# Designing a nanobody against ribonuclease P protein component 4

The target, ribonuclease P protein component 4 from Methanolacinia: MAPRRNKNTERKIAEERIERLFEAAHTVYEKDPSLSGRYVILAIKIAMKYRVKIPDRYRHSYCRKCFSFFSPGNNTRTRINSGKVTLTCTNCGYIRRYPIKERR

The starting nanobody (VHH): EVQLVESGGGLVQAGGSLRLSCVASGIDIEDDGMAWYRQPPGNERDWVATILISLIQYADSVKGRFTVSRDNAKNTLYLQMNSLEPEDTATYYCWDYDNGIWGQGTLVTVSS

Co-folded model of the target and the binder:
């Protein structure tokens, strides 16, 4: 007998998968940046499909345009001015601006 | 005040088409992950489609029939629905993933 499907259980599984995918993206970046980007794309698809927030520690760890995982010192440039962050992807040039206090 | 407002719903015969609109005010949705959901009568909200810049996904049940798009100049998200089936009957909701905001919904009824 199968109980009614539980959307909260599906969201919990999605959260775990997102976490593991970002960890994998970080781990493989040096050897295979393309695979790293594929892990980021999958994590984002899961997050949006199940309405699960990407953990704050990863929220700015990828490019929203080309989906490259950001490796500090390699493919991103960060500038802080008057409480605002300007994040530039040096791979594709995409620029994102957000306030330092914006977490939600 | 931040608001998402859906429109374009209505009664349509099976095989017909509708275009839904979701107009945002109080925020700029250009770089946001946006989605369409639907809630059939007596059921939970089901995911329909997602768009983030160039990343677009569809639920299997609507692939090839529905198209999500946006017009950034009008701050508006669209859902073009073709070849509608009675199973598509639902209240359709717009969702802004980045701001965590739902619209109020627009009812689509597809009759046989």

Residues are numbered sequentially along each chain, without an antibody numbering scheme. All structures and binding effects here are computed, and none is measured.

The site combines a helical face, carrying target I44, K45, A47 and M48, with loops bearing R51 to I54, R64, K65 and F67, and a strand bearing Y94 and R96. It mixes hydrophobic surface with abundant positive charge. The starting binder meets target R64 with D31 in CDR1 and D98 in CDR3, lays CDR2 across M48 and F67, and rests Y97 against A47, M48, R51 and V52. All mutations are in the binder.

## Trial 1

For D31Y, D32N, T50E and Y97W, predicted binding falls sharply. Binder D31 originally hydrogen-bonds to target R64 and Y94, T50 touches target M48, and Y97 bonds to the backbone of target V52 and I54. The variant has no reliable pose. Losing two acids and the tyrosine hydroxyl may hurt, but the four effects cannot be separated.

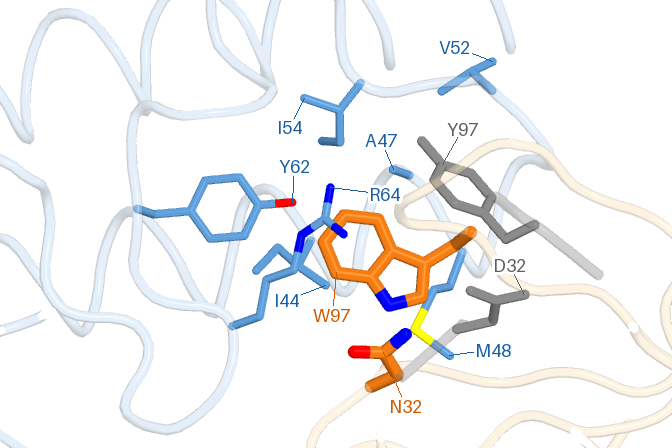
Y97W and D32N near target M48, V52, I54 and R64, with old side chains gray, new ones orange and target residues blue. In every panel, a dashed line is a polar contact in that particular model; only those that persist from model to model count as bonds in the text.

## Trial 2

The variant with I53N, L55M, Y97N and D98Y shows a large loss in predicted affinity. No convincing complex emerges. The mutations alter CDR2 side chains that lie against target K45, R64, F67 and Y94, shorten residue 97 and remove the salt bridge from D98 to target R64. No single change can be blamed.

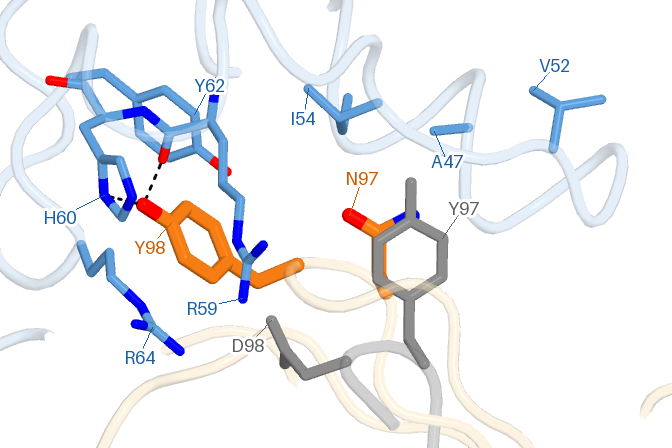
Y97N and D98Y near target V52, I54, R59 and R64.

## Trial 3

Owing to G33A, the modelled complex weakens. This CDR1 position only grazes the target before and after, yet the added methyl group has effects elsewhere. Binder E30 and D32 gain bonds to target R96, and Y97 gains a backbone bond to target I54. Meanwhile Y97 loses target V52 and Q57 loses target K45, which may outweigh the gains.

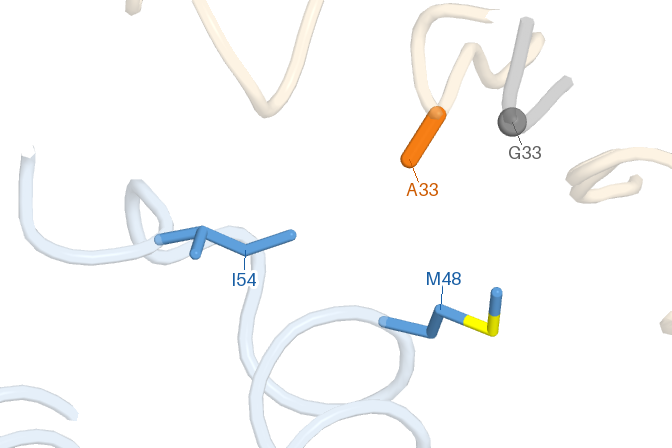
G33A beside target M48 and I54.

## Trial 4

In silico, I27D should lower affinity. Neither side chain at this CDR1 position makes lasting contact with the target, but the pose shifts. Binder D32 gains a salt bridge to target R59, while L52 leaves target M48, and L55 and Q57 leave target K45. Replacing a hydrophobic residue with a charge may disturb the loop's own packing.

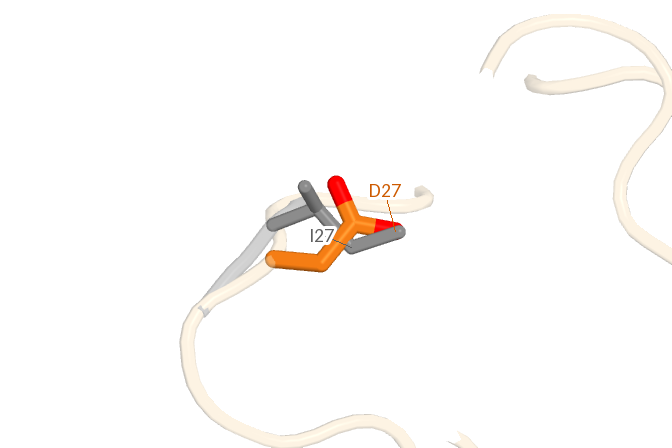
I27D, with the old binder laid onto the new pose and no target residue close enough to draw.

## Trial 5

Once D31V and G33E are made, the binder is expected to grip far more loosely. Its placement becomes uncertain. Valine cannot reproduce the side-chain hydrogen bond from D31 to target Y94, and glutamate adds bulk and charge close to target M48. Either could be responsible, and the starting design remains the best design so far.

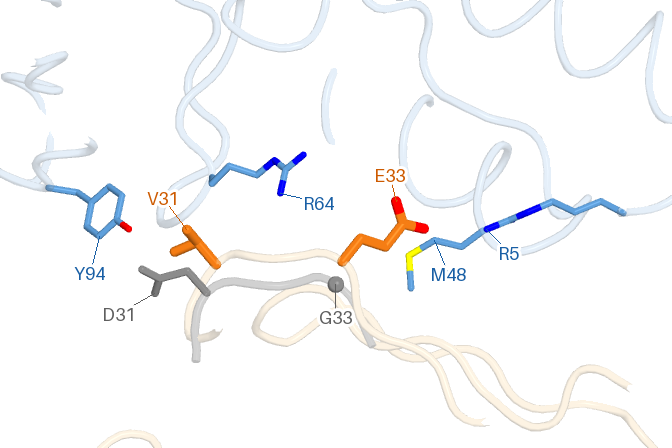
D31V and G33E near target M48, R64 and Y94.

## Trial 6

Together, G33A, S54D, Q57L and N99Y produce tighter predicted binding. In CDR2, S54 merely brushes target K65, whereas D54 forms a salt bridge with it. L57 keeps the contact with target K45, whose long aliphatic stem suits leucine. In CDR3, Y99 reaches target R103, where asparagine had no steady partner.

Framework W47 also settles against target K45 and M48, although some other packing is lost. Credit belongs to the group, especially since G33A alone was unfavorable. All four mutations are carried forward.

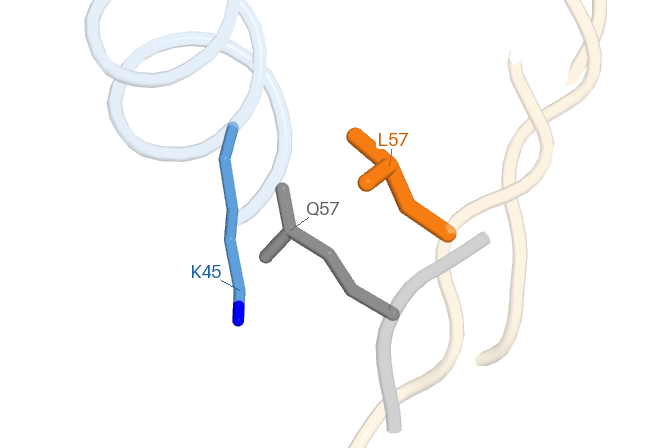
Q57L beside target K45.

## Trial 7

With L55F and D98L, predicted binding drops steeply. In the best design so far, L55 sits against target I41 and F67, and D98 forms salt bridges with target R59 and R64. The variant yields no trustworthy pose. Leucine cannot pair with these arginines, and phenylalanine may crowd the hydrophobic patch.

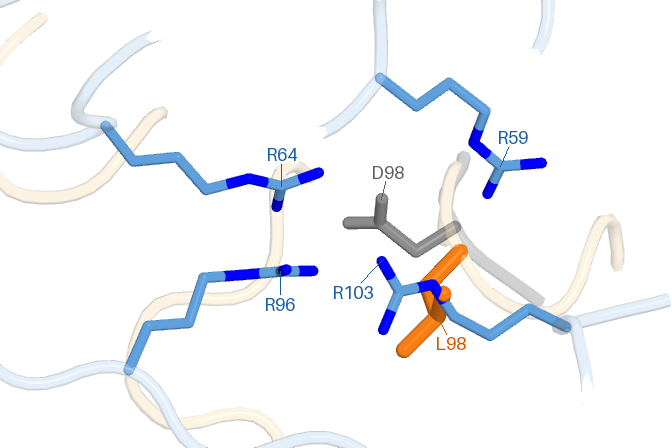
D98L near target R59 and R64, with the variant laid onto the earlier design's pose.

## Trial 8

The variant carrying D32S and A33G loses predicted affinity. Both CDR1 positions touch target R64 only lightly, before and after. Elsewhere, binder Y97 exchanges its hydrogen bond to the backbone of target I54 for one to Y62, D98 loses target R59, and W47 loses target K45. The pair may therefore help position its neighbors.

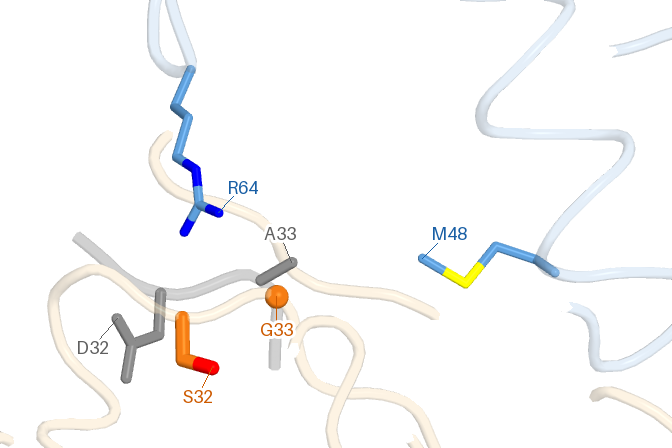
A33G and D32S near target M48 and R64.

## Trial 9

D98I and Y99F greatly weaken the modelled complex, leaving no dependable pose. Phenylalanine retains the ring that lay against target R103, but isoleucine removes the charge that paired with target R59 and R64. The lost acid is the likelier cause, though it is not tested alone.

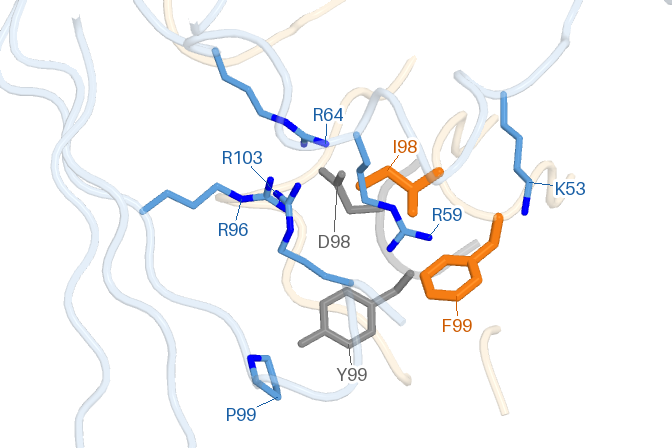
D98I and Y99F near target R59, R64 and R103.

## Trial 10

By computation, T50D, I53V, D54S and D98L should lower affinity greatly. The binder finds no well-defined position. Its salt bridges from D54 to target K65 and from D98 to target R59 and R64 are no longer possible. A charge also replaces the threonine beside target M48, and valine offers target Y94 less surface than isoleucine.

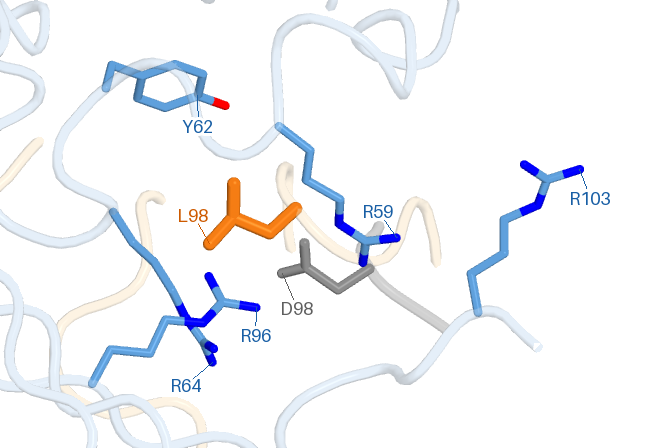
D98L near target R59, R64 and R96.

## Trial 11

With L52N and Y99Q in place, a much looser grip is predicted. Binder L52 had nestled against target R64 and F67, and Y99 against target R103. No reliable pose remains. Both replacements are polar amides, probably poorer packing partners than the leucine and aromatic ring they displace.

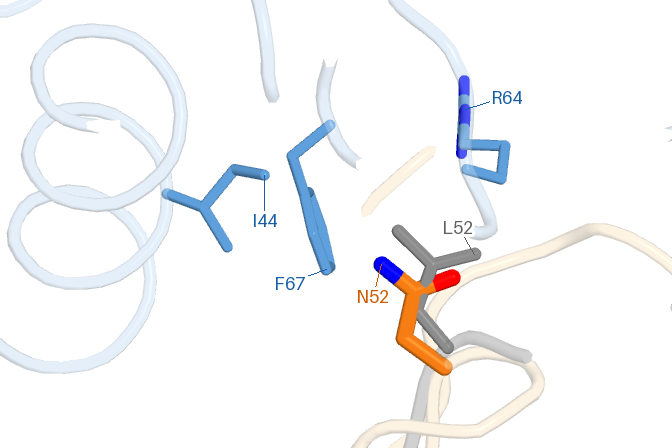
L52N near target I44, R64 and F67.

## Trial 12

Y97Q, compared with the best design so far, gives tighter predicted binding. The CDR3 tyrosine lay against target M48 and K53 and bonded to the backbone of I54. Glutamine instead bonds to the backbone of target I44 and fits against A47, M48 and I54. Binder D31 gains packing with target R64, Y94 and R96, while W47 loses its contacts with the helix.

A slimmer, flexible amide seems to suit this spot, where backbone partners lie among hydrophobic side chains. Y97Q is kept.

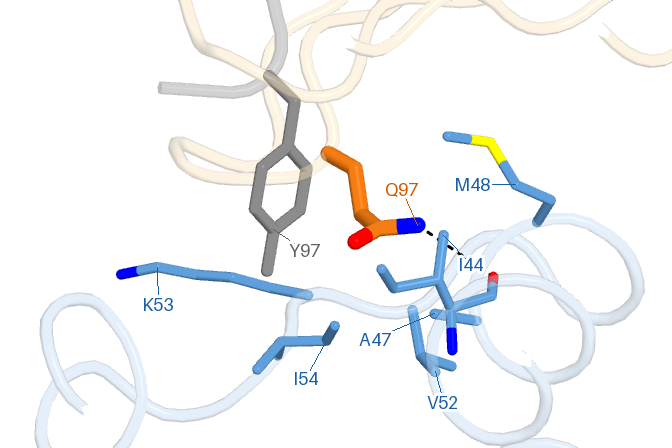
Y97Q among target I44, A47, M48, K53 and I54.

## Trial 13

For D31Y and L52V, predicted binding declines sharply. Binder D31 now has a salt bridge to target R96 as well as its hydrogen bonds to R64 and Y94. Tyrosine removes that charge, and valine shortens the side chain that reaches target F67. The variant has no credible pose, and either mutation may be the cause.

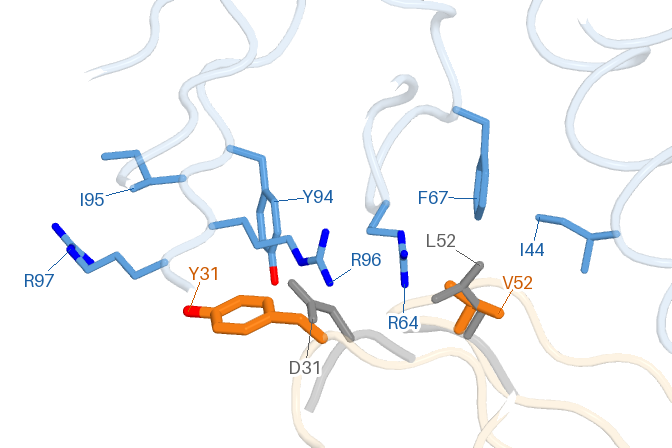
D31Y and L52V near target R64, F67, Y94 and R96.

## Trial 14

The D31N and D32S variant suffers a large loss in computed affinity. Binder N31 preserves the hydrogen bonds to target R64 and Y94 but cannot form the salt bridge to R96. S32, like the aspartate before it, hardly meets target R64, and Q97 loses its bond to target I44. Shape and hydrogen bonding appear insufficient without negative charge in CDR1, although the two acids' roles remain entangled.

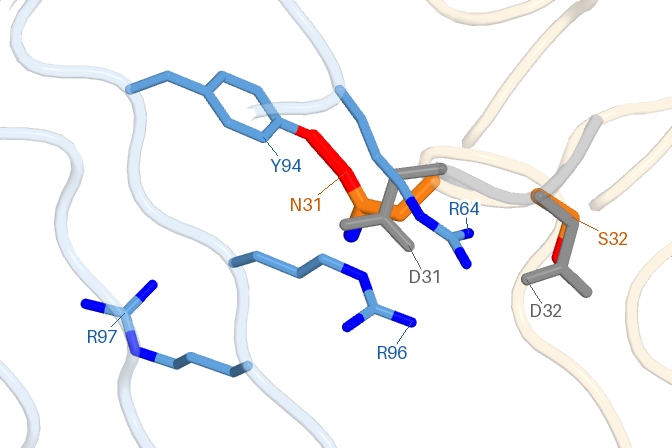
D31N and D32S near target R64, Y94 and R96.

## Trial 15

Owing to W95M and Q97N, the predicted complex strengthens. In CDR3, W95 covered target A47, M48, R51 and V52, whereas methionine only skims M48. The shorter amide at 97 stays against target M48 and trades its bond to I44 for bonds to the backbone of V52 and I54. Binder W47 regains target M48, and D98 gains a backbone hydrogen bond to target K53.

Less bulk may let CDR3 settle against the target loop, though neither mutation is isolated. Asparagine at 97 also appeared in trial 2, so that poor result does not rule it out. Both mutations are carried forward.

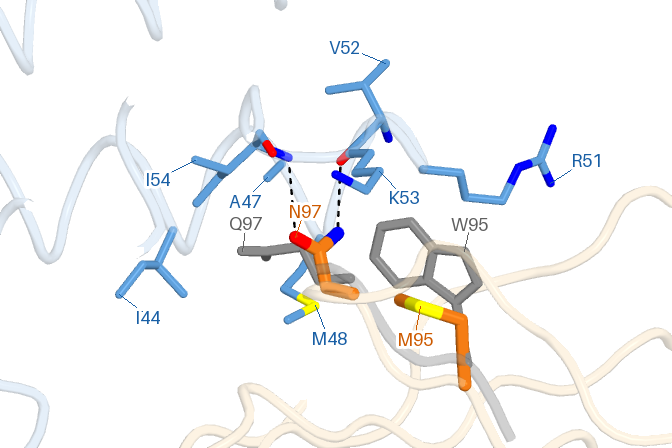
Q97N and W95M near target M48, R51, V52 and I54.

## Trial 16

In silico, A33G should reduce affinity greatly. Alanine makes only glancing contact with target M48 and R64, and glycine retains just the latter. However, binder A35 loses target M48, and N97 loses both bonds to the backbone of target V52 and I54. The methyl group probably supports the surrounding loops. Because it was unfavorable in trial 3, its value evidently depends on the rest of the design.

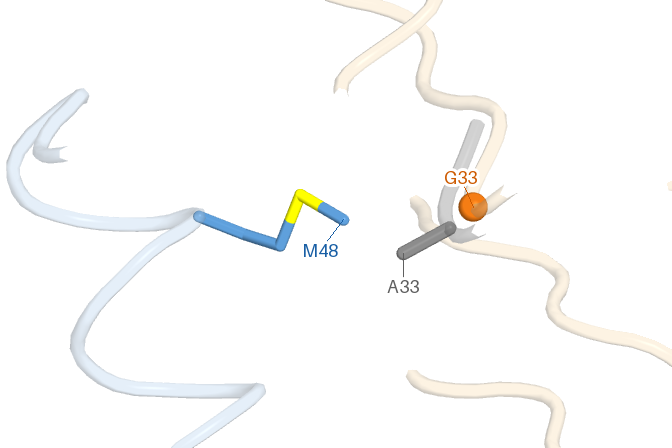
A33G beside target M48.

## Trial 17

After T50S, L52N, L57F and G100N, the binder is predicted to hold far more loosely. No pose can be assigned with confidence. The CDR2 mutations alter contacts with target M48, R64, F67 and K45, while N100 adds a side chain near target K53. L52N recurs from trial 11, which makes it a suspect without proving the case.

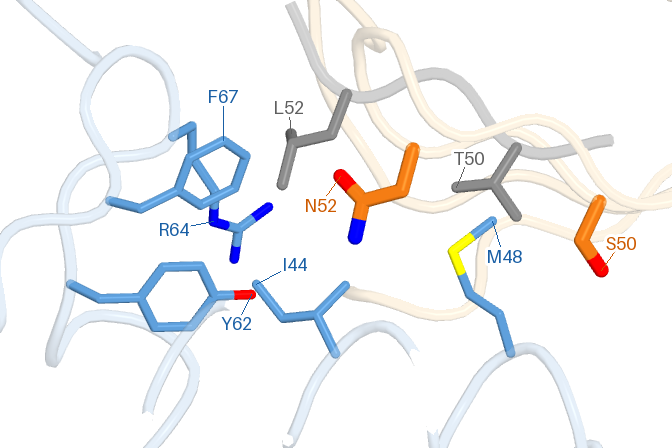
L52N and T50S near target M48, R64 and F67.

## What the target wants from a binder

The best design overall comes from trial 15: EVQLVESGGGLVQAGGSLRLSCVASGIDIEDDAMAWYRQPPGNERDWVATILIDLILYADSVKGRFTVSRDNAKNTLYLQMNSLEPEDTATYYCMDNDYGIWGQGTLVTVSS

It carries G33A, S54D, Q57L, W95M, Y97N and N99Y. Its modelled interface is confident, and its predicted binding is far better than at the start.

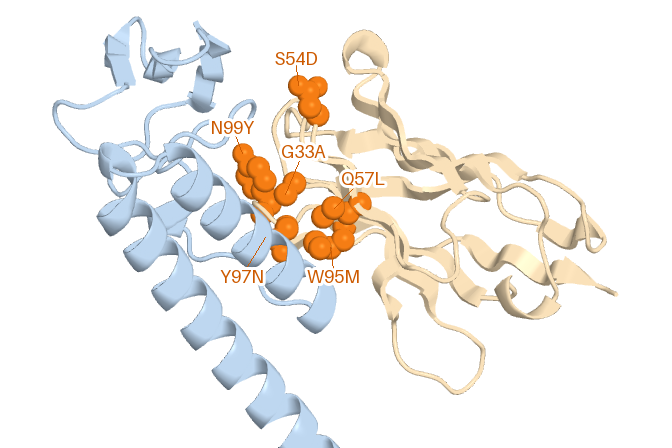
The final complex, with the target pale blue, the binder pale orange and side chains that differ from the start as orange spheres.

The predictions favor acids facing the target's basic residues: binder D31 at R96, D54 at K65 and D98 at R64. Between them, they favor aliphatic CDR2 side chains, with L52 and L55 against target F67, I53 against Y94 and L57 along K45. Target M48 is surrounded by binder A35, W47, T50 and N97, while framework Y37, R45 and W102 meet target R51.

At binder position 97, the predictions favor a small amide that can bond to the target backbone, paired with methionine at 95 and, in this setting, alanine at 33. They argue against neutralizing D31 or D98, shrinking L52 or making it polar, and placing an acid at 27. The warnings about positions 31, 52 and 98 rest on combined mutations, so the contribution of each remains an inference.